# Designing a minibinder against a Haloferax DUF7344 protein

A phenylalanine projects from a helix of the target, a DUF7344 domain-containing protein from Haloferax, and two helices of a 90-residue minibinder gather around it. All structures and binding outcomes described here are computed, not measured.

Target sequence: MVAAAPPRLDEAFDALGNVHRRRLLMGLRRRRRARLDAATRDAAGGGGRDRDRLKVELFHVHLPKLADAGFVEWNRRRGSVACGPRFDEIEPLLRFLDEDAGELSAGGCD

Starting binder: DDDDEDDDRIRRQIRQLRRRLIRIAKAPHGSSSLEDIKDILRQLRRVARNLRRFKRRHGLEDDEEAIDLMDLLAVMALVAKRLLRKLQRQ

That phenylalanine, target F13, initially meets R18 and I22 from binder helix 1 and L72, V75 and M76 from helix 3. Salt bridges link binder R18 to target D14, and binder D68 and D71 to target R22. All mutations are in the binder, and each trial is built on and compared with the running best.

## Trial 1

What does D71V, exchanging an acid for a small hydrophobic residue in helix 3, do?

Prediction: The modelled interaction gets weaker. The aspartate lies against target R22 and L97 and forms a salt bridge with the arginine. Valine cannot supply that charge, which may be why this variant has no reliable placement on the target. The starting design stays.

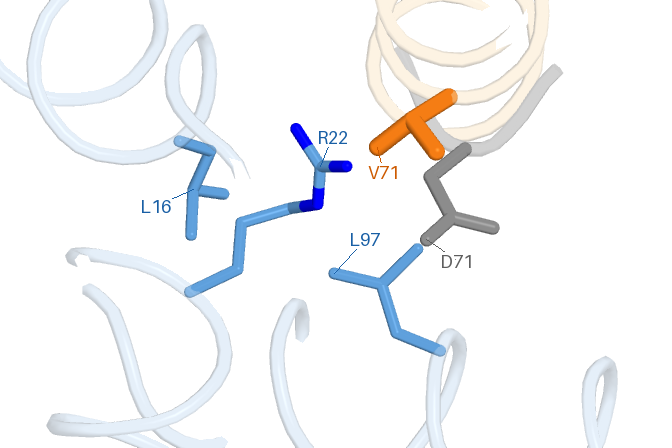
D71V beside target L16, R22 and L97, with the old side chain gray, the new one orange and target residues blue. The close-ups each come from a single predicted structure, whose polar contacts are dashed; the text goes by what most predictions agree on, which may be fewer bonds.

## Trial 2

How does the design respond to R18Y in helix 1 together with L78R in helix 3?

Prediction: Predicted affinity falls with R18Y+L78R, and the pair is dropped. Tyrosine gives up the salt bridge to target D14, while arginine puts a charge where leucine rests against target L93 and F96. Either could account for the uncertain docking that results.

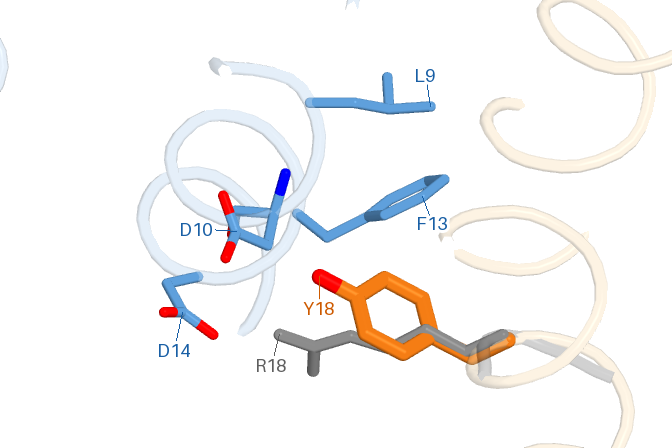
R18Y, superimposed on the earlier pose, with target L9, D10, F13 and D14.

## Trial 3

What follows from D71Q+A74V, about a turn apart on helix 3?

Prediction: The pair underperforms in silico and is not kept. Glutamine is polar but lacks the charge that pairs with target R22, and valine adds bulk where alanine only grazes target F96 and L97. The complex is not modelled reliably, and the two effects cannot be separated.

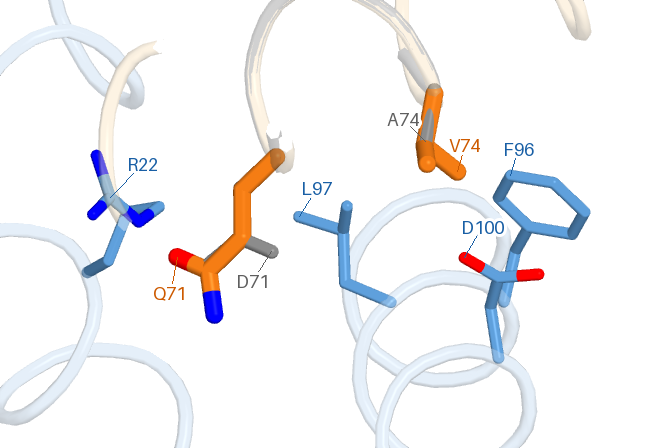
D71Q+A74V, overlaid on the earlier pose, with target R22, F96, L97 and D100.

## Trial 4

What happens when M70R places a positive charge on helix 3?

Prediction: Predicted affinity rises, and M70R enters the running best. Neither methionine nor arginine touches the target consistently, although nearby binder D68 gains a contact with target G17. An indirect effect on how the helix sits is possible, but direct contacts do not explain the gain.

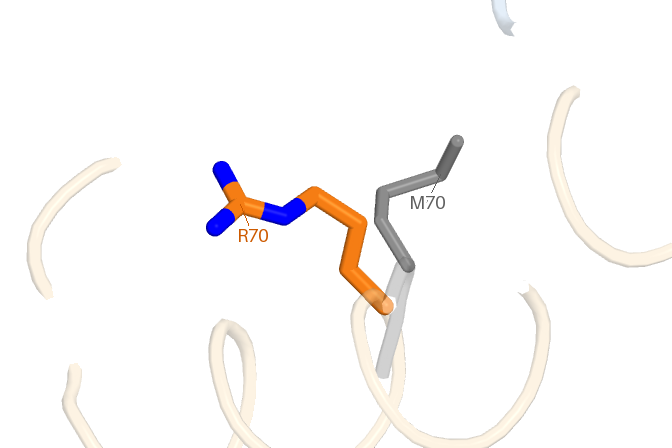
M70R, with no target residue near enough to draw.

## Trial 5

With M70R in place, what comes of the charge reversal D71K?

Prediction: The predicted effect is strongly negative, so aspartate stays. Lysine replaces the salt bridge to target R22 with a like charge, and no dependable binding arrangement emerges. Repulsion is a plausible cause.

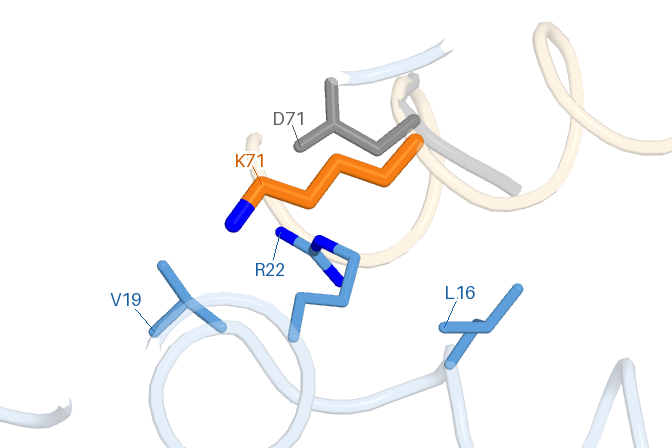
D71K, placed on the earlier pose, with target L16, V19 and R22.

## Trial 6

How does D71V fare in the design carrying M70R?

Prediction: Here it is computed to be favorable and joins the running best. Valine loses the salt bridge but still lies against target R22 and also reaches L97, while binder L21 gains a contact with target F13. Nonpolar packing against leucine and the arginine's carbon chain may compensate for the charge. Only M70R distinguishes this variant from that of trial 1, so the predicted value of a mutation can depend on its neighbor.

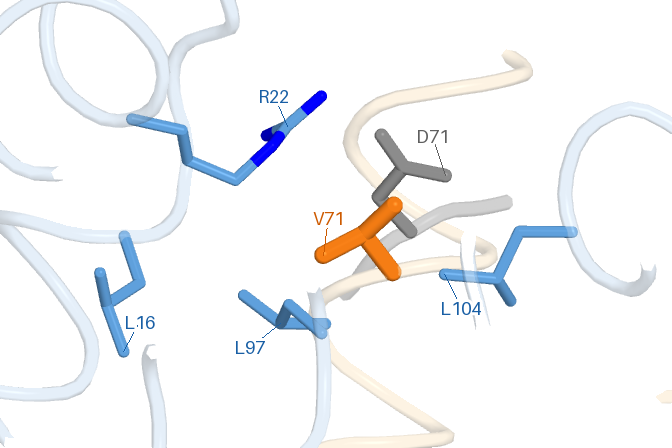
D71V among target L16, R22, L97 and L104.

## Trial 7

What is the effect of L21N, a polar replacement in helix 1?

Prediction: The modelled interaction gets much weaker, and leucine is retained. It helps cover target F13, and the shorter, polar asparagine is probably a poor partner for that ring. The variant finds no convincing position on the target.

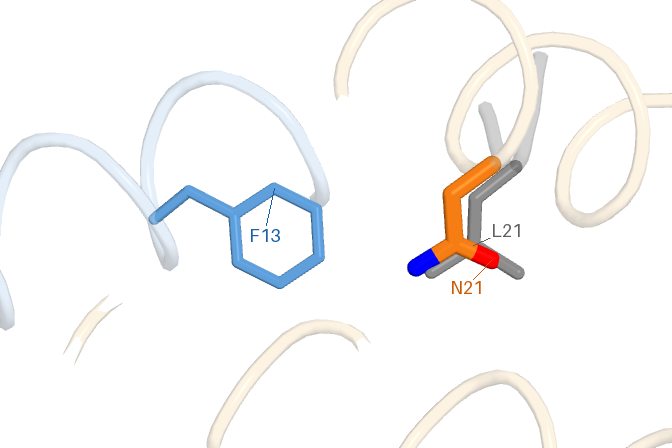
L21N, superimposed on the earlier pose, next to target F13.

## Trial 8

What does Q16H, also in helix 1, do?

Prediction: Predicted affinity is essentially unchanged. Neither glutamine nor histidine keeps up any contact with the target, which fits a position outside the interface. The running best retains Q16.

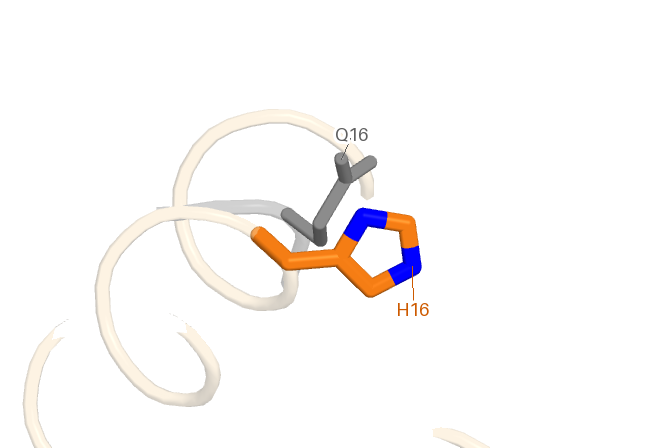
Q16H, with no target residue within drawing distance.

## Trial 9

How does A27V+M76I, altering a loop and helix 3 respectively, compare?

Prediction: It underperforms badly in silico and is discarded. Binder A27 has no lasting target contact, whereas M76 rests on target F13. Isoleucine, branched near the backbone, may fit the ring less well than flexible methionine. However, the variant's placement is uncertain, and the loop mutation could also be responsible.

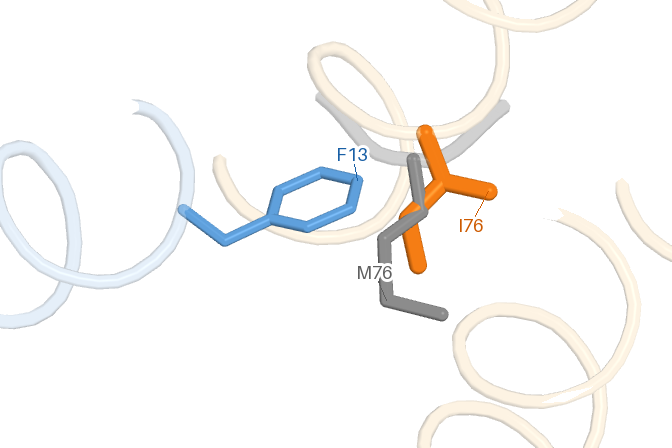
M76I beside target F13.

## Trial 10

What happens when E64A trims an acidic side chain from helix 3?

Prediction: Predicted affinity falls sharply, so glutamate stays. It only brushes target V19 and R49, yet the alanine variant has no trustworthy docking. Lost long-range attraction to the arginine might contribute, but such faint contacts do not explain so large an effect.

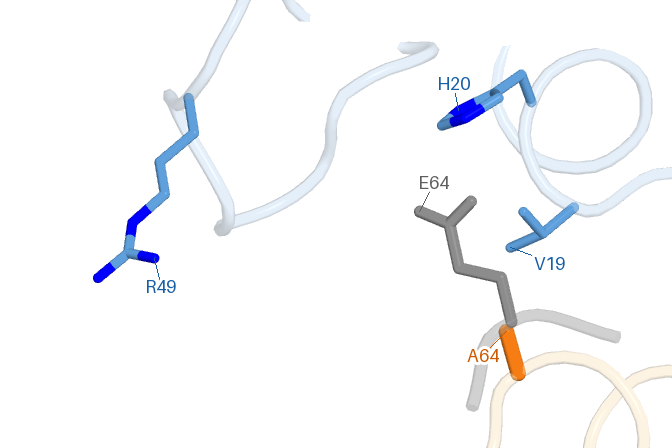
E64A with target V19, H20 and R49.

## Trial 11

What comes of R18I, which makes this helix 1 position hydrophobic?

Prediction: The mutation is computed to be highly unfavorable and is dropped. In the running best, the arginine forms salt bridges with target D10 and D14, hydrogen bonds to the D10 backbone and leans on F13. Isoleucine could offer only the packing, and losing the polar links probably explains why the complex becomes ill defined.

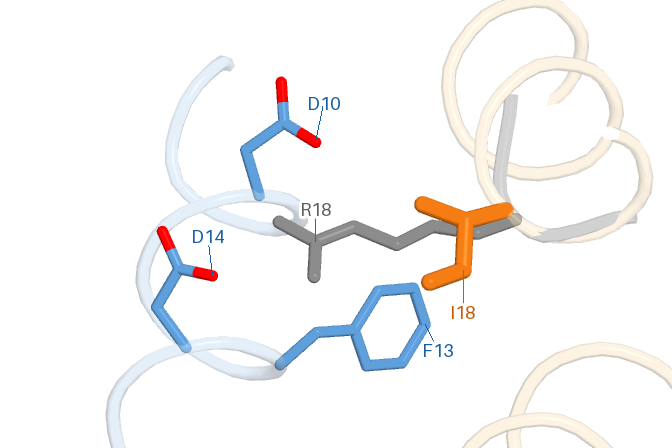
R18I, overlaid on the earlier pose, with target D10, F13 and D14.

## Trial 12

How does the design take L72Q, which introduces an amide into helix 3?

Prediction: The modelled interaction becomes far weaker, and L72 remains. Leucine sits against target F13, while the glutamine variant cannot be placed with confidence. As at binder position 21, burying a polar amide beside the ring is likely to be costly.

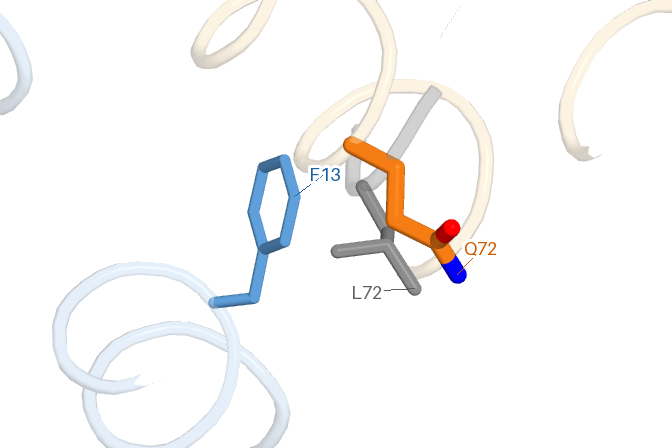
L72Q next to target F13.

## Trial 13

What is the result of E64R+L78Q, both in helix 3?

Prediction: The predicted effect is large and negative, and neither mutation is kept. Arginine reverses a charge lying near target V19 and R49, while glutamine replaces the leucine that meets target F96. Repulsion, poorer hydrophobic packing or both could underlie the loss of a well-defined complex.

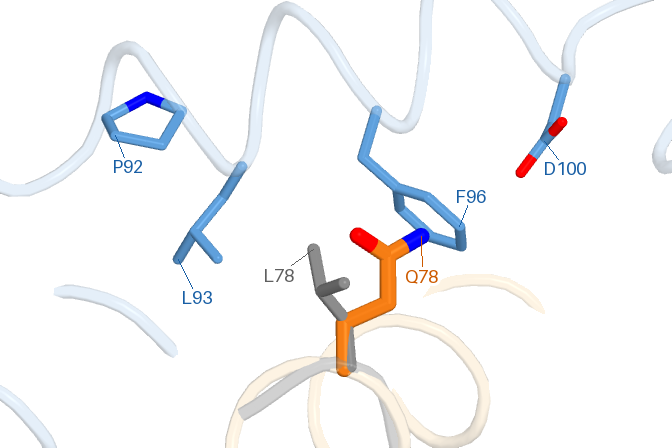
L78Q, placed on the earlier pose, with target P92, L93, F96 and D100.

## Trial 14

What does D68E, lengthening a helix 3 acid by one carbon, do?

Prediction: Predicted affinity falls steeply, so aspartate is retained. It nestles against target G17 and N18, accepts a hydrogen bond from the V19 backbone and forms a salt bridge with R22. Glutamate has the same charge but yields no reliable docking, suggesting that this site requires a precise reach.

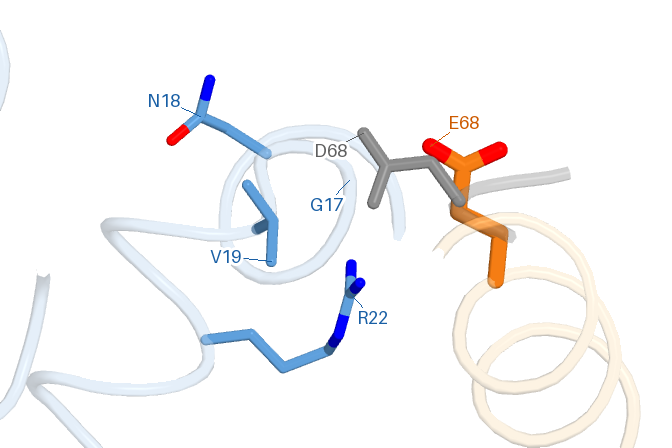
D68E with target G17, N18, V19 and R22.

## Trial 15

How does E64D+L78H, another pair in helix 3, fare?

Prediction: It outperforms the running best by a wide margin in silico, and both mutations are carried forward. Aspartate keeps the negative charge and skims target V19, without the faint contact to R49. Histidine lies against target F96, as leucine did. Ring-to-ring packing may help, but the contacts change little, and neither mutation can be credited alone.

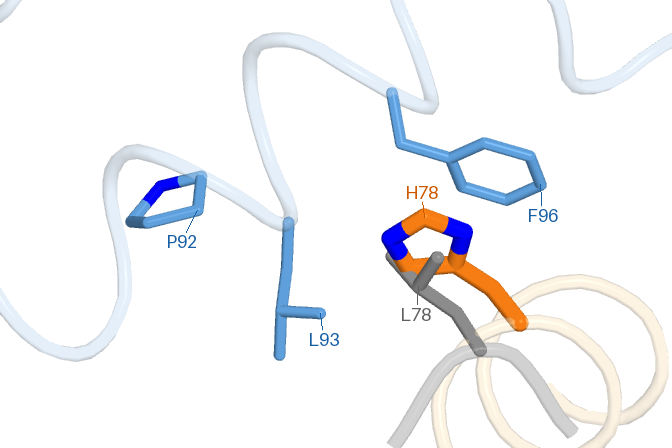
L78H beside target P92, L93 and F96.

## Trial 16

What follows when A74E+R82Q makes helix 3 more negative?

Prediction: The modelled interaction is about as strong as before, and the running best stands. Glutamate keeps alanine's contact with target F96, reaches G102 and L104, and hydrogen bonds to the backbone of G102 and E103. Glutamine loses arginine's glancing contact with target L93. The added contacts bring no net predicted gain, perhaps because stripping water from glutamate is costly or because the mutations offset each other.

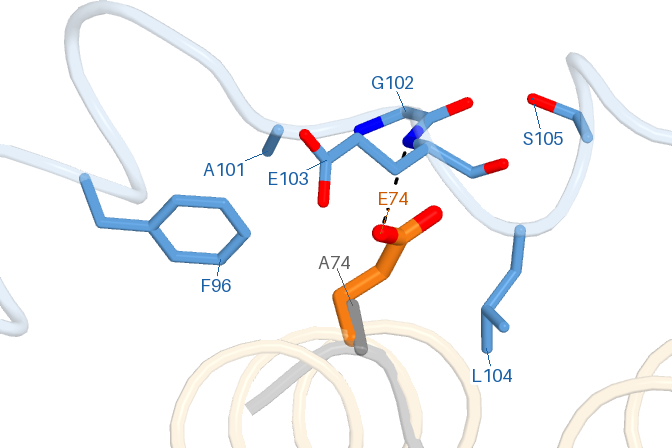
A74E with target F96, A101, G102, E103, L104 and S105.

## The overall best design

The best design comes from trial 15 and carries E64D+M70R+D71V+L78H. Its interface is confidently modelled, and it far outperforms the starting binder in silico.

Final binder: DDDDEDDDRIRRQIRQLRRRLIRIAKAPHGSSSLEDIKDILRQLRRVARNLRRFKRRHGLEDDDEAIDLRVLLAVMAHVAKRLLRKLQRQ

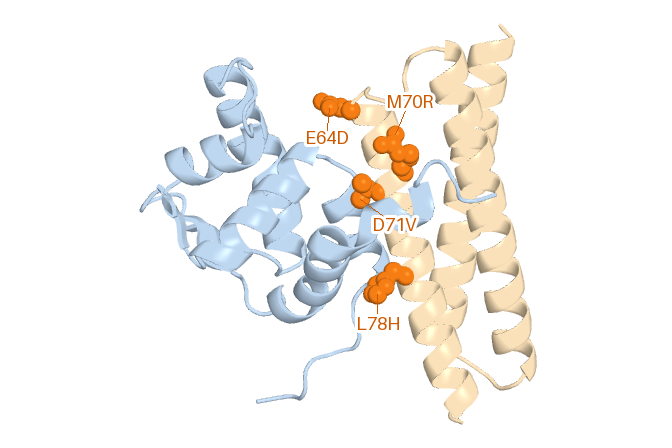
The final complex, with the target pale blue, the binder pale orange and side chains that differ from the start as orange spheres.

## What this target wants from a binder

The predictions favor a hydrophobic cradle around target F13, formed by binder L21, I22, L72, V75, M76 and V79. Single mutations support the two leucines, while the roles of I22, V75 and V79 are inferred from contacts alone. Two charged anchors accompany the cradle: arginine at binder position 18 for target D10 and D14, and aspartate at 68 for target R22 and the V19 backbone.

Along helix 3, the predictions favor valine at 71 against target R22 and L97 once arginine occupies binder position 70. They also favor, as a pair, aspartate at 64 and histidine at 78, the latter meeting target F96.

The changes they disfavor are polar amides at binder positions 21 and 72, loss of the arginine at 18, a longer acid at 68, a positive charge at 71 and removal of the acid at 64.